Mutating a nanobody against desulfoferrodoxin

The target is bacterial desulfoferrodoxin: MTNKLEVYKCEVCGIVAETLDEGAGEMICCGQPMQLMAERTGDPAEEKHVPFVEPLADGIIVRLGQNAAHPMEPTHFIQWVEVIVPDGRTNRQFLTPGQEPHARFTGVDPDGLIVRAMCNVHGLWRS

The starting nanobody, numbered sequentially like the target, is: QVQLQESGGGLVQAGGSLRLSCAASGRTDYIDAMGWFRQAPGKEREFVTAISGGGRITNYADSVKGRFTISRDNAKNTAYLQMNSLKPEDTAVYYCAGAAVGAKYDAEYYDYWGQGTQVTVSS

A model of the two together, with the target as the first chain:
């Protein structure tokens, strides 16, 4: 069973997929079931993978993390930040090594958001 | 909270066998791959073996291939390490580790660690 907006990763080839609708089927890649990525969370003051959301006058800024920056190296970096709004909109920004581990989203009300970030080494995290 | 607890360590004669267990508890949905690392006195921690969440991908350090076998029972959230034909150089503290991504060699991928269990192989 898959649910809307789940993130799956192939353990063999590394492809990452996000489901846009729910279904009873199974996600298969490279001849085997894909790994469903658990959304890990915690205290953003203590865990730099947990997205830290700050309101701005015209939206929000998301930082990884609150007190210390997550690495942004070619072998270890935040790959993308995603905001899921209660009204159904989603916004995703891809990051590359050398950038700061943060993303600004305009026109977004900070209330009720789900914010996720993917680390290529440590997987999927949620605010 | 994820907790990993090793068991099964001890003293064994060279050529003997031991079976280690690692039970995961708490938010076990946070763990996909499970693995074993070891650290001998005065040495850096080294990779021993890992198994993917589905159990289909297993990786072994060259020094243990053919002698050690990793398995898991997902119903019990437990990984096992069968160690056969043990040698004095296998003497170490063995750490169970859990990762949110697949079975990798590099310890950096593993976010959750047990306290370790001592394995001592006497000659």
């Amino acid at each position: 069973m898959t649910n809307k907006l789940e993130v799956y990763k192939c353990e063999v080839c590394g492809i990452v997929a996000e489901t846009l609708d729910e279904g009873a089927g199974e996600m298969i890649c490279c001849g085997q079931p894909m790994q469903l990525m658990a959304e890990r969370t915690g205290d953003p003051a203590e865990e730099k993978h947990v997205p830290f959301v700050e309101p701005l006058a015209d939206g929000i800024i998301v930082r990884l993390g609150q007190n210390a920056a997550h690495p942004m190296e070619p072998t270890h970096f935040i790959q993308w930040v995603e905001v899921i709004v209660p009204d159904g909109r989603t916004n995703r920004q891809f990051l590359t090594p050398g950038q700061e581990p943060h993303a600004r989203f305009t026109g977004v009300d900070p209330d009720g958001l789900i914010v996720r970030a993917m680390c290529n080494v440590h997987g999927l995290w949620r605010s | 909270q994820v907790q990993l607890q090793e068991s099964g360590g001890g003293l064994v004669q060279a050529g003997g066998s031991l079976r280690l267990s690692c039970a995961a508890s708490g938010r076990t949905d946070y763990i996909d791959a499970m693995g074993w690392f070891r650290q001998a006195p005065g040495k850096e921690r080294e990779f021993v073996t890992a198994i993917s969440g589905g159990g289909r991908i297993t990786n072994y350090a060259d020094s243990v291939k053919g002698r050690f076998t990793i398995s898991r029972d997902n119903a019990k959230n437990t990984a096992y390490l069968q160690m056969n034909s043990l040698k004095p150089e296998d003497t170490a503290v063995y750490y169970c580790a859990g990762a949110a991504v697949g079975a990798k060699y590099d310890a950096e991928y593993y976010d959750y660690w047990g306290q370790g269990t001592q394995v001592t192989v006497s000659s």

All structures and changes in binding described here are computational predictions, not experimental observations.

Tyr112Arg, in CDR3, is expected to enhance affinity. The tyrosine lies against target Arg40 and hydrogen-bonds to it, whereas the arginine puts like charges close together, which hardly explains a gain. The benefit may be indirect: binder Ala100 now touches Arg40, and binder Tyr30 hydrogen-bonds to the backbone of target Thr41. This mutant becomes the baseline, the best design so far, on which further mutations are made.

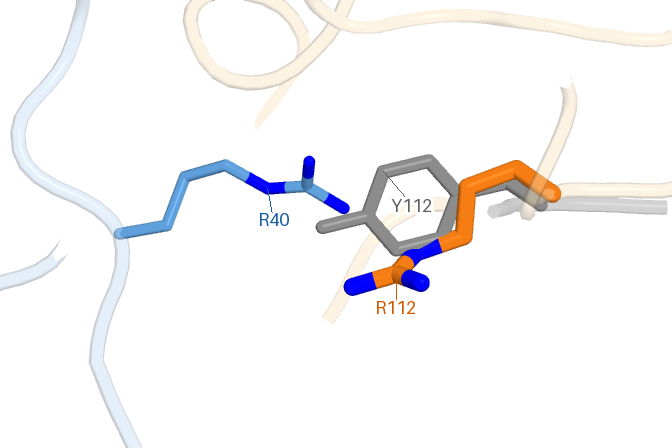
Tyr112Arg beside target Arg40, with the old side chain in gray, the new one in orange and target residues in blue. In every panel, a dashed line is a polar contact in that particular model; some don't hold up in repeat predictions, and the text doesn't count them.

With Ser52Leu/Tyr109Val, the modelled interface deteriorates sharply. Leucine cannot make the hydrogen bond from CDR2 Ser52 to target Glu11, and valine offers target Val121 less surface than the CDR3 tyrosine does. The mutant cannot be placed reliably on the target, so these explanations are inferences from the old contacts.

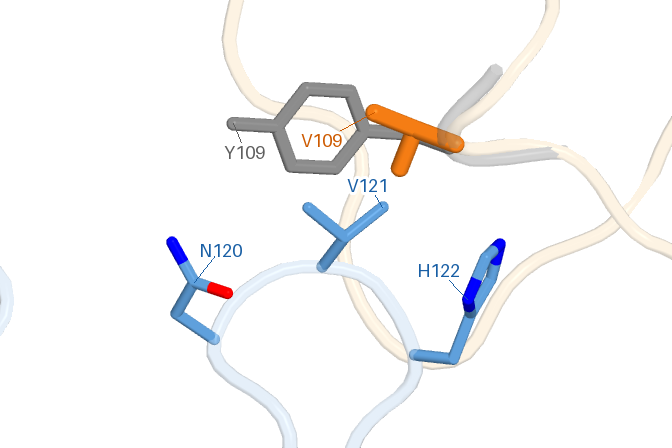
Tyr109Val, overlaid on the baseline complex, near target Asn120, Val121 and His122.

Asp29Lys/Tyr109Asn ranks far worse, with no dependable binding geometry. It reverses a CDR1 charge next to target Ala38 and swaps the ring against target Val121 for a small polar amide, a poor partner for a hydrophobic side chain. Either change could be responsible.

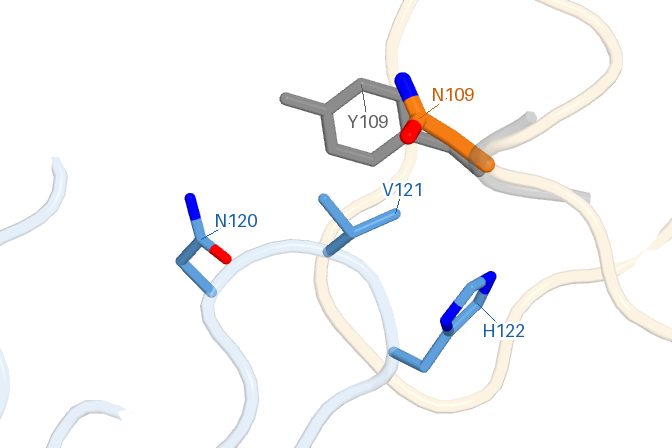
Tyr109Asn, overlaid on the baseline complex, near target Asn120, Val121 and His122.

Asp32Gln/Ala100Gln is computed to be unfavorable. In CDR1, glutamine removes a negative charge near target Glu11 and hydrogen-bonds to the backbone of target Leu36. In CDR3, Gln100 reaches target Met37 and the backbones of Ala38 and Leu124, but gives up alanine's contact with Arg40 and its backbone bond to Gln35. Binder Tyr30 also loses its bond to target Thr41. The new hydrogen bonds apparently do not repay these losses.

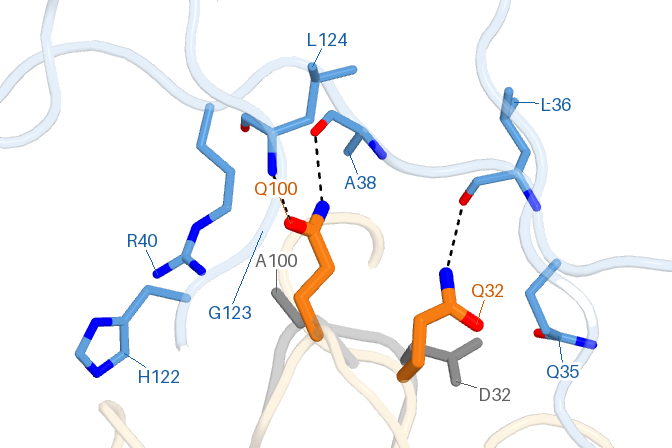
Ala100Gln and Asp32Gln among target Gln35, Leu36, Ala38, Arg40 and Leu124.

Tyr30Arg/Asp32Asn is expected to reduce affinity greatly, and no convincing complex emerges. Asparagine would remove the repulsion with target Glu11. However, CDR1 Tyr30 rests on target Arg40 and bonds to Thr41, and replacing its ring with a positive charge beside Arg40 is plausibly costly.

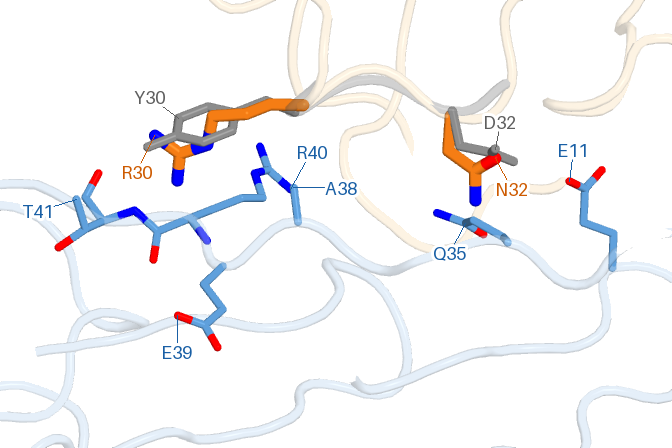
Tyr30Arg and Asp32Asn, overlaid on the baseline complex, near target Glu11, Gln35, Arg40 and Thr41.

Asp29Asn/Tyr109Ala ranks worse. Asn29 preserves the contact with target Ala38, while Ala109 only grazes target Val121 and His122. The missing ring is the likelier cause, and a new contact between binder Val101 and target Lys9 does not compensate.

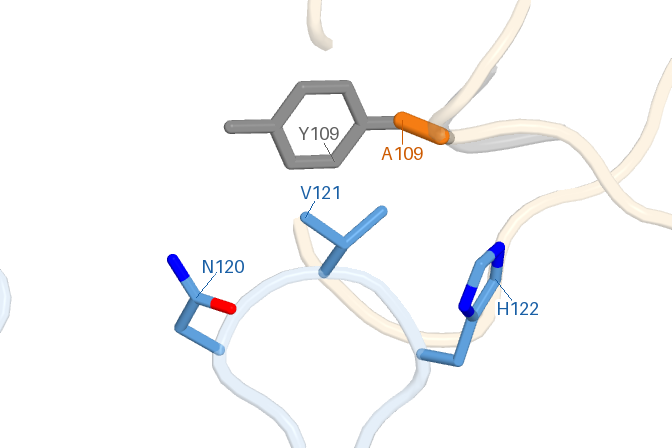
Tyr109Ala near target Asn120, Val121 and His122.

With Asp32Asn/Gly53Val, the modelled interface improves. Asn32 keeps aspartate's shape without its charge near target Glu11, stays against target Gln35, and hydrogen-bonds to Gln35 and the Leu36 backbone. In CDR2, Val53 loses glycine's backbone bond to Glu11 and makes no lasting target contact. Elsewhere, binder Val101 and Glu108 settle against target Val121 and His76, respectively, while Ile57 leaves target Val12 and Ala100 loses its bond to Gln35. The contacts point to Asn32, though its effect is not isolated. Both mutations enter the baseline.

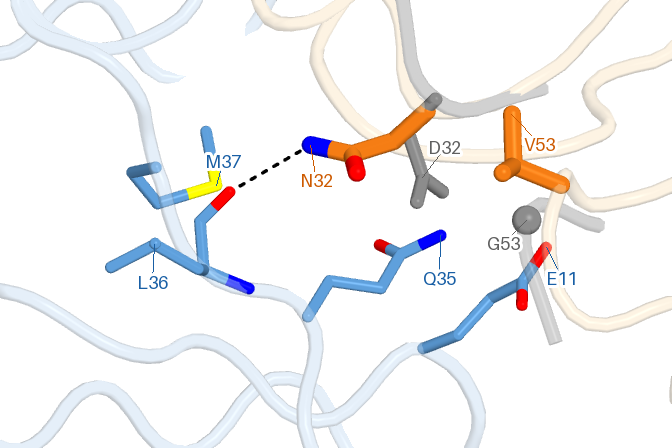
Asp32Asn and Gly53Val with target Glu11, Gln35, Leu36 and Met37.

Ser52His/Gly102Pro is computed to be strongly unfavorable, leaving the binder's placement uncertain. Histidine may be too bulky to reproduce serine's hydrogen bond to target Glu11. Proline restricts the CDR3 backbone where a flexible glycine skims target Glu11 and Gln35.

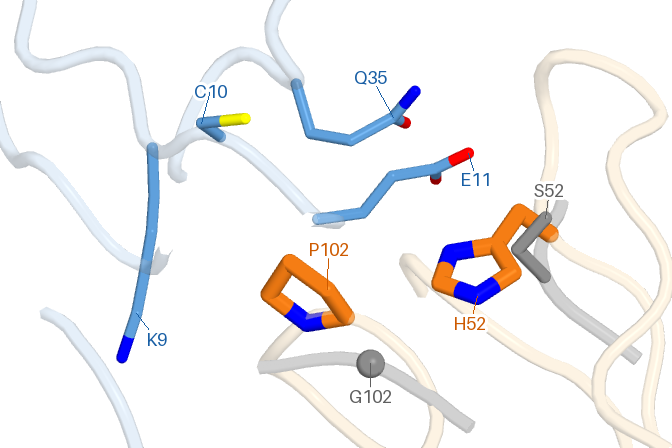
Gly102Pro and Ser52His near target Lys9, Cys10, Glu11 and Gln35.

Asp29Ile/Val101Phe ranks far worse and yields no trustworthy complex. Both residues become larger, one beside target Ala38 and the other, in CDR3, against target Val121. The space that accommodates valine may be too tight for a ring, although isoleucine could also contribute.

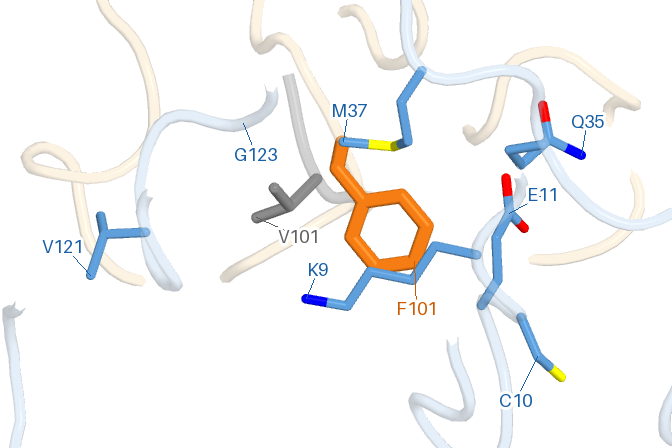
Val101Phe among target Lys9, Glu11, Gln35, Met37 and Val121.

Tyr109Phe is expected to leave affinity about unchanged. Phenylalanine covers target Val121 as tyrosine does, and binder Arg56 picks up a contact with target Pro33. This single mutation suggests that the hydroxyl is dispensable and that the ring supplies the useful contact. The baseline keeps tyrosine.

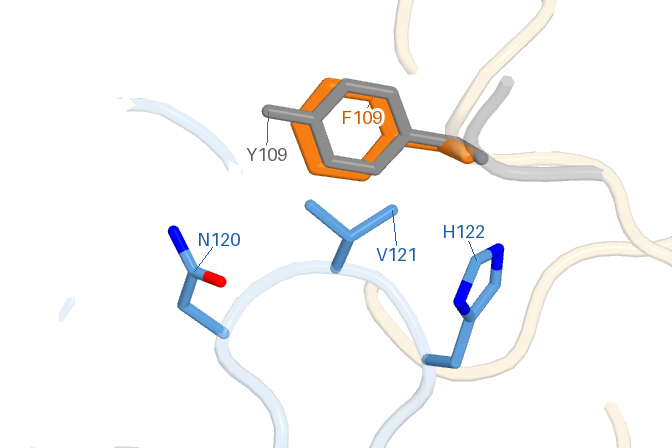
Tyr109Phe beside target Asn120, Val121 and His122.

For Ala100Tyr/Ala103Arg, the modelled interface deteriorates severely, with no reliable arrangement of the two proteins. Ala100 nestles against target Arg40 and His122, and Ala103 bonds through its backbone to target Glu11. Although arginine could in principle pair with that glutamate, large side chains may keep CDR3 from approaching so closely.

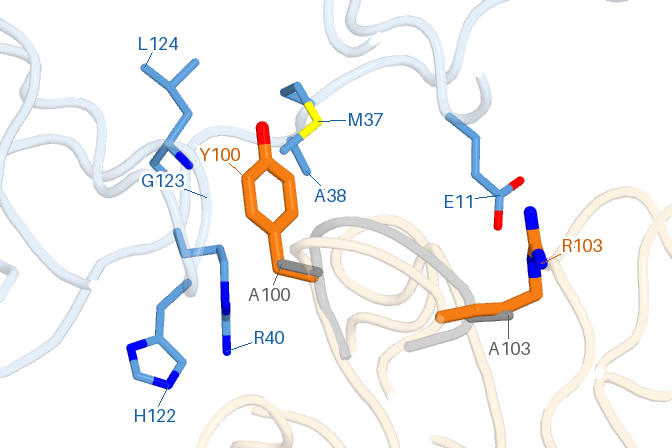
Ala100Tyr and Ala103Arg, overlaid on the baseline complex, near target Glu11, Arg40 and His122.

Ala103Leu/Asp111Ser is expected to reduce affinity substantially and gives no credible binding mode. CDR3 Asp111 forms a salt bridge with target Arg40 and touches His122, and a neutral serine cannot replace that charge pairing. Leucine also adds bulk where the binder backbone meets target Glu11.

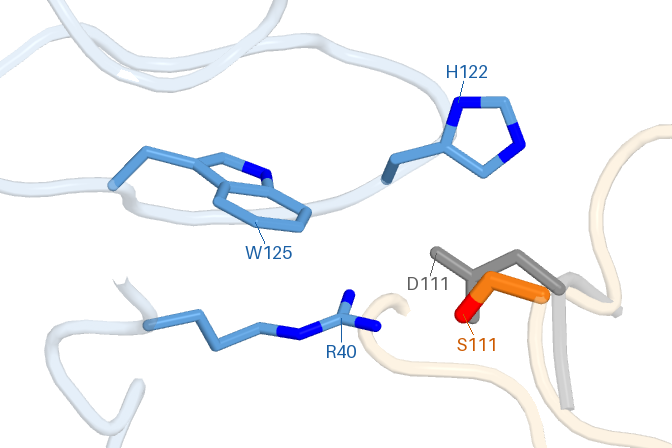
Asp111Ser, overlaid on the baseline complex, near target Arg40, His122 and Trp125.

Gly54Pro/Arg56Phe, both in CDR2, is computed to be favorable. Arg56 touches target Gln32, while phenylalanine spans both Gln32 and Pro33, whose nonpolar ring suits an aromatic partner. Position 54 has no steady target contact before or after, though proline might stiffen the loop. Binder Asp29 loses its contact with target Ala38. The pair joins the baseline, with their separate contributions unknown.

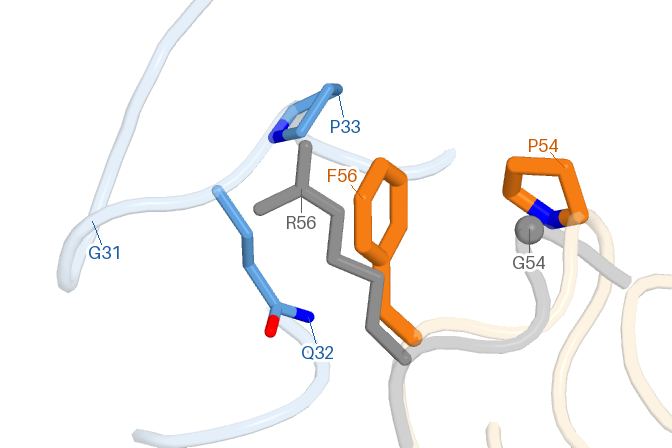
Arg56Phe and Gly54Pro near target Gly31, Gln32 and Pro33.

Ala100Thr/Tyr109Ile ranks much worse, and its position on the target is unresolved. Threonine adds a branch in the seemingly snug space beside target Arg40 and His122. Isoleucine is hydrophobic, but may not cover target Val121 as a flat ring does.

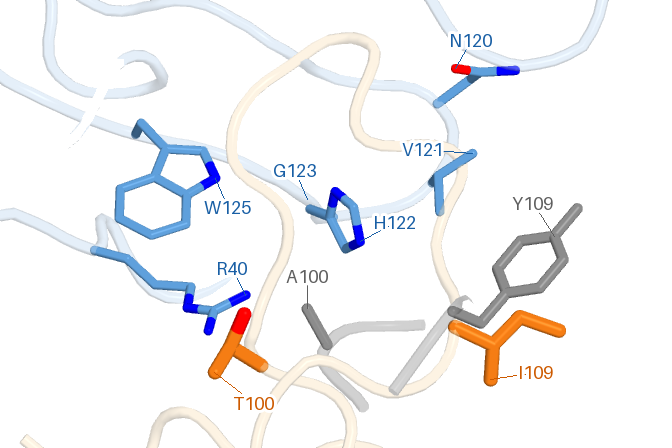
Ala100Thr and Tyr109Ile, overlaid on the baseline complex, near target Arg40, Val121 and His122.

With Tyr30Ser/Val101Leu, the modelled interface deteriorates markedly. Tyr30 lies across target Ala38 and Arg40 and bonds to the Thr41 backbone, whereas serine scarcely reaches the first two and loses the bond. Leu101 makes firmer contact with target Lys9 and Val121 than valine does in this baseline, and binder Arg27 gains a bond to the backbone of target Glu39. Losing tyrosine is therefore the more apparent cost.

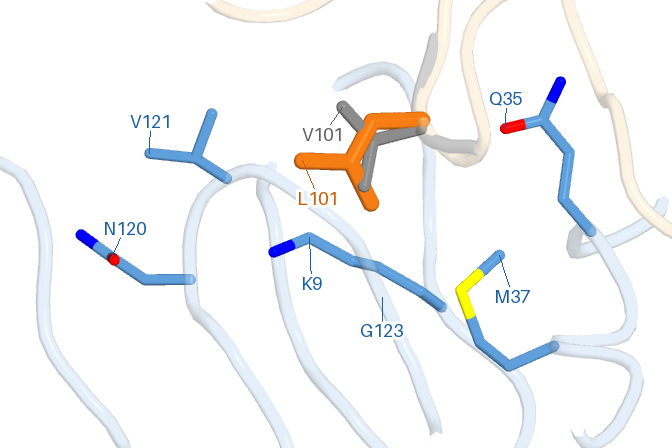
Val101Leu among target Lys9, Gln35, Met37 and Val121.

Asn32Asp/Phe56Tyr is computed to be highly unfavorable. Aspartate retains the contacts with target Gln35 but, lacking an amide donor, loses the bond to the Leu36 backbone. Tyr56 keeps target Pro33 but leaves target Gln32. Binder Ala103 also loses its bond to target Glu11, and Glu108 fits less closely against target His76. The result is consistent with a preference for a neutral residue at binder position 32, though the added hydroxyl may share responsibility.

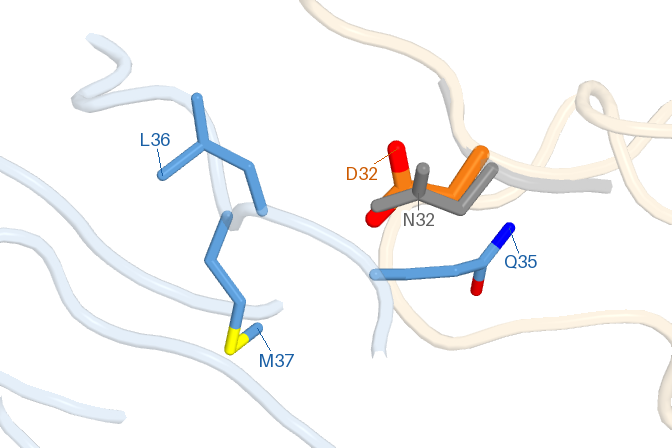
Asn32Asp with target Gln35, Leu36 and Met37.

Glu108Gln/Tyr109Val is expected to reduce affinity. In CDR3, Gln108 keeps the backbone bond to target His122 but loses glutamate's hydrogen bond and close fit to target His76. Val109 still touches target Val121, so valine can reach this patch, while binder Ala100 loses contact with His122. New contacts from binder Ile57 to target Gln32 and from Lys104 to target Glu11 do not offset the changes.

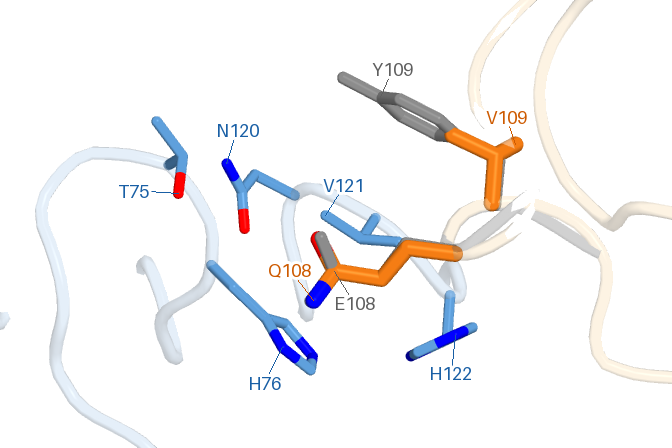
Glu108Gln and Tyr109Val near target His76, Val121 and His122.

The best design overall is the baseline carrying Asp32Asn/Gly53Val/Gly54Pro/Arg56Phe/Tyr112Arg. It ranks far better than the starting nanobody, and its interface is predicted with confidence.

Its sequence is: QVQLQESGGGLVQAGGSLRLSCAASGRTDYINAMGWFRQAPGKEREFVTAISVPGFITNYADSVKGRFTISRDNAKNTAYLQMNSLKPEDTAVYYCAGAAVGAKYDAEYYDRWGQGTQVTVSS

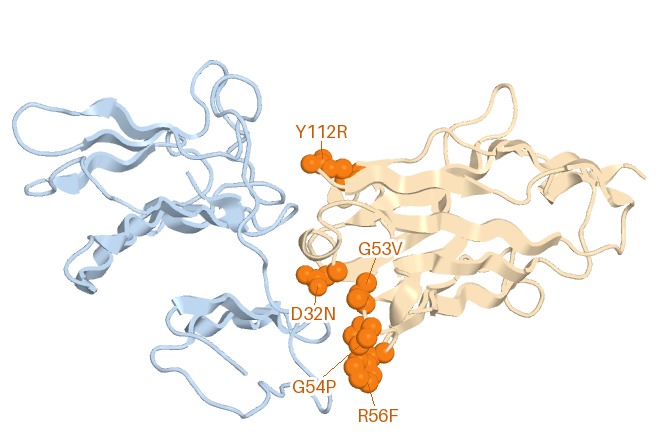
The final complex, with the target in pale blue, the binder in pale orange and side chains that differ from the start as orange spheres.

Against this target, the predictions favor aromatic side chains at three binder sites: Tyr30 across target Ala38 and Arg40, Phe56 over target Gln32 and Pro33, and tyrosine or phenylalanine at 109 against target Val121. They favor neutral Asn32 along target Gln35 and Leu36, and the acids Glu108 and Asp111 opposite target His76 and Arg40, respectively. Small residues appear to suit the close approaches, with Ser52 and the Ala103 backbone bonding to target Glu11, and Ala100 beside target Arg40 and His122. Arg112 is preferred to tyrosine despite the neighboring positive charge.

The predictions discourage removing the rings at 30 and 109, enlarging residues 52 and 100 to 103, neutralizing 108 or 111, and restoring a negative charge at 32. Only the mutations at 112 and to Phe109 are tested alone, so the other preferences are inferences from paired changes.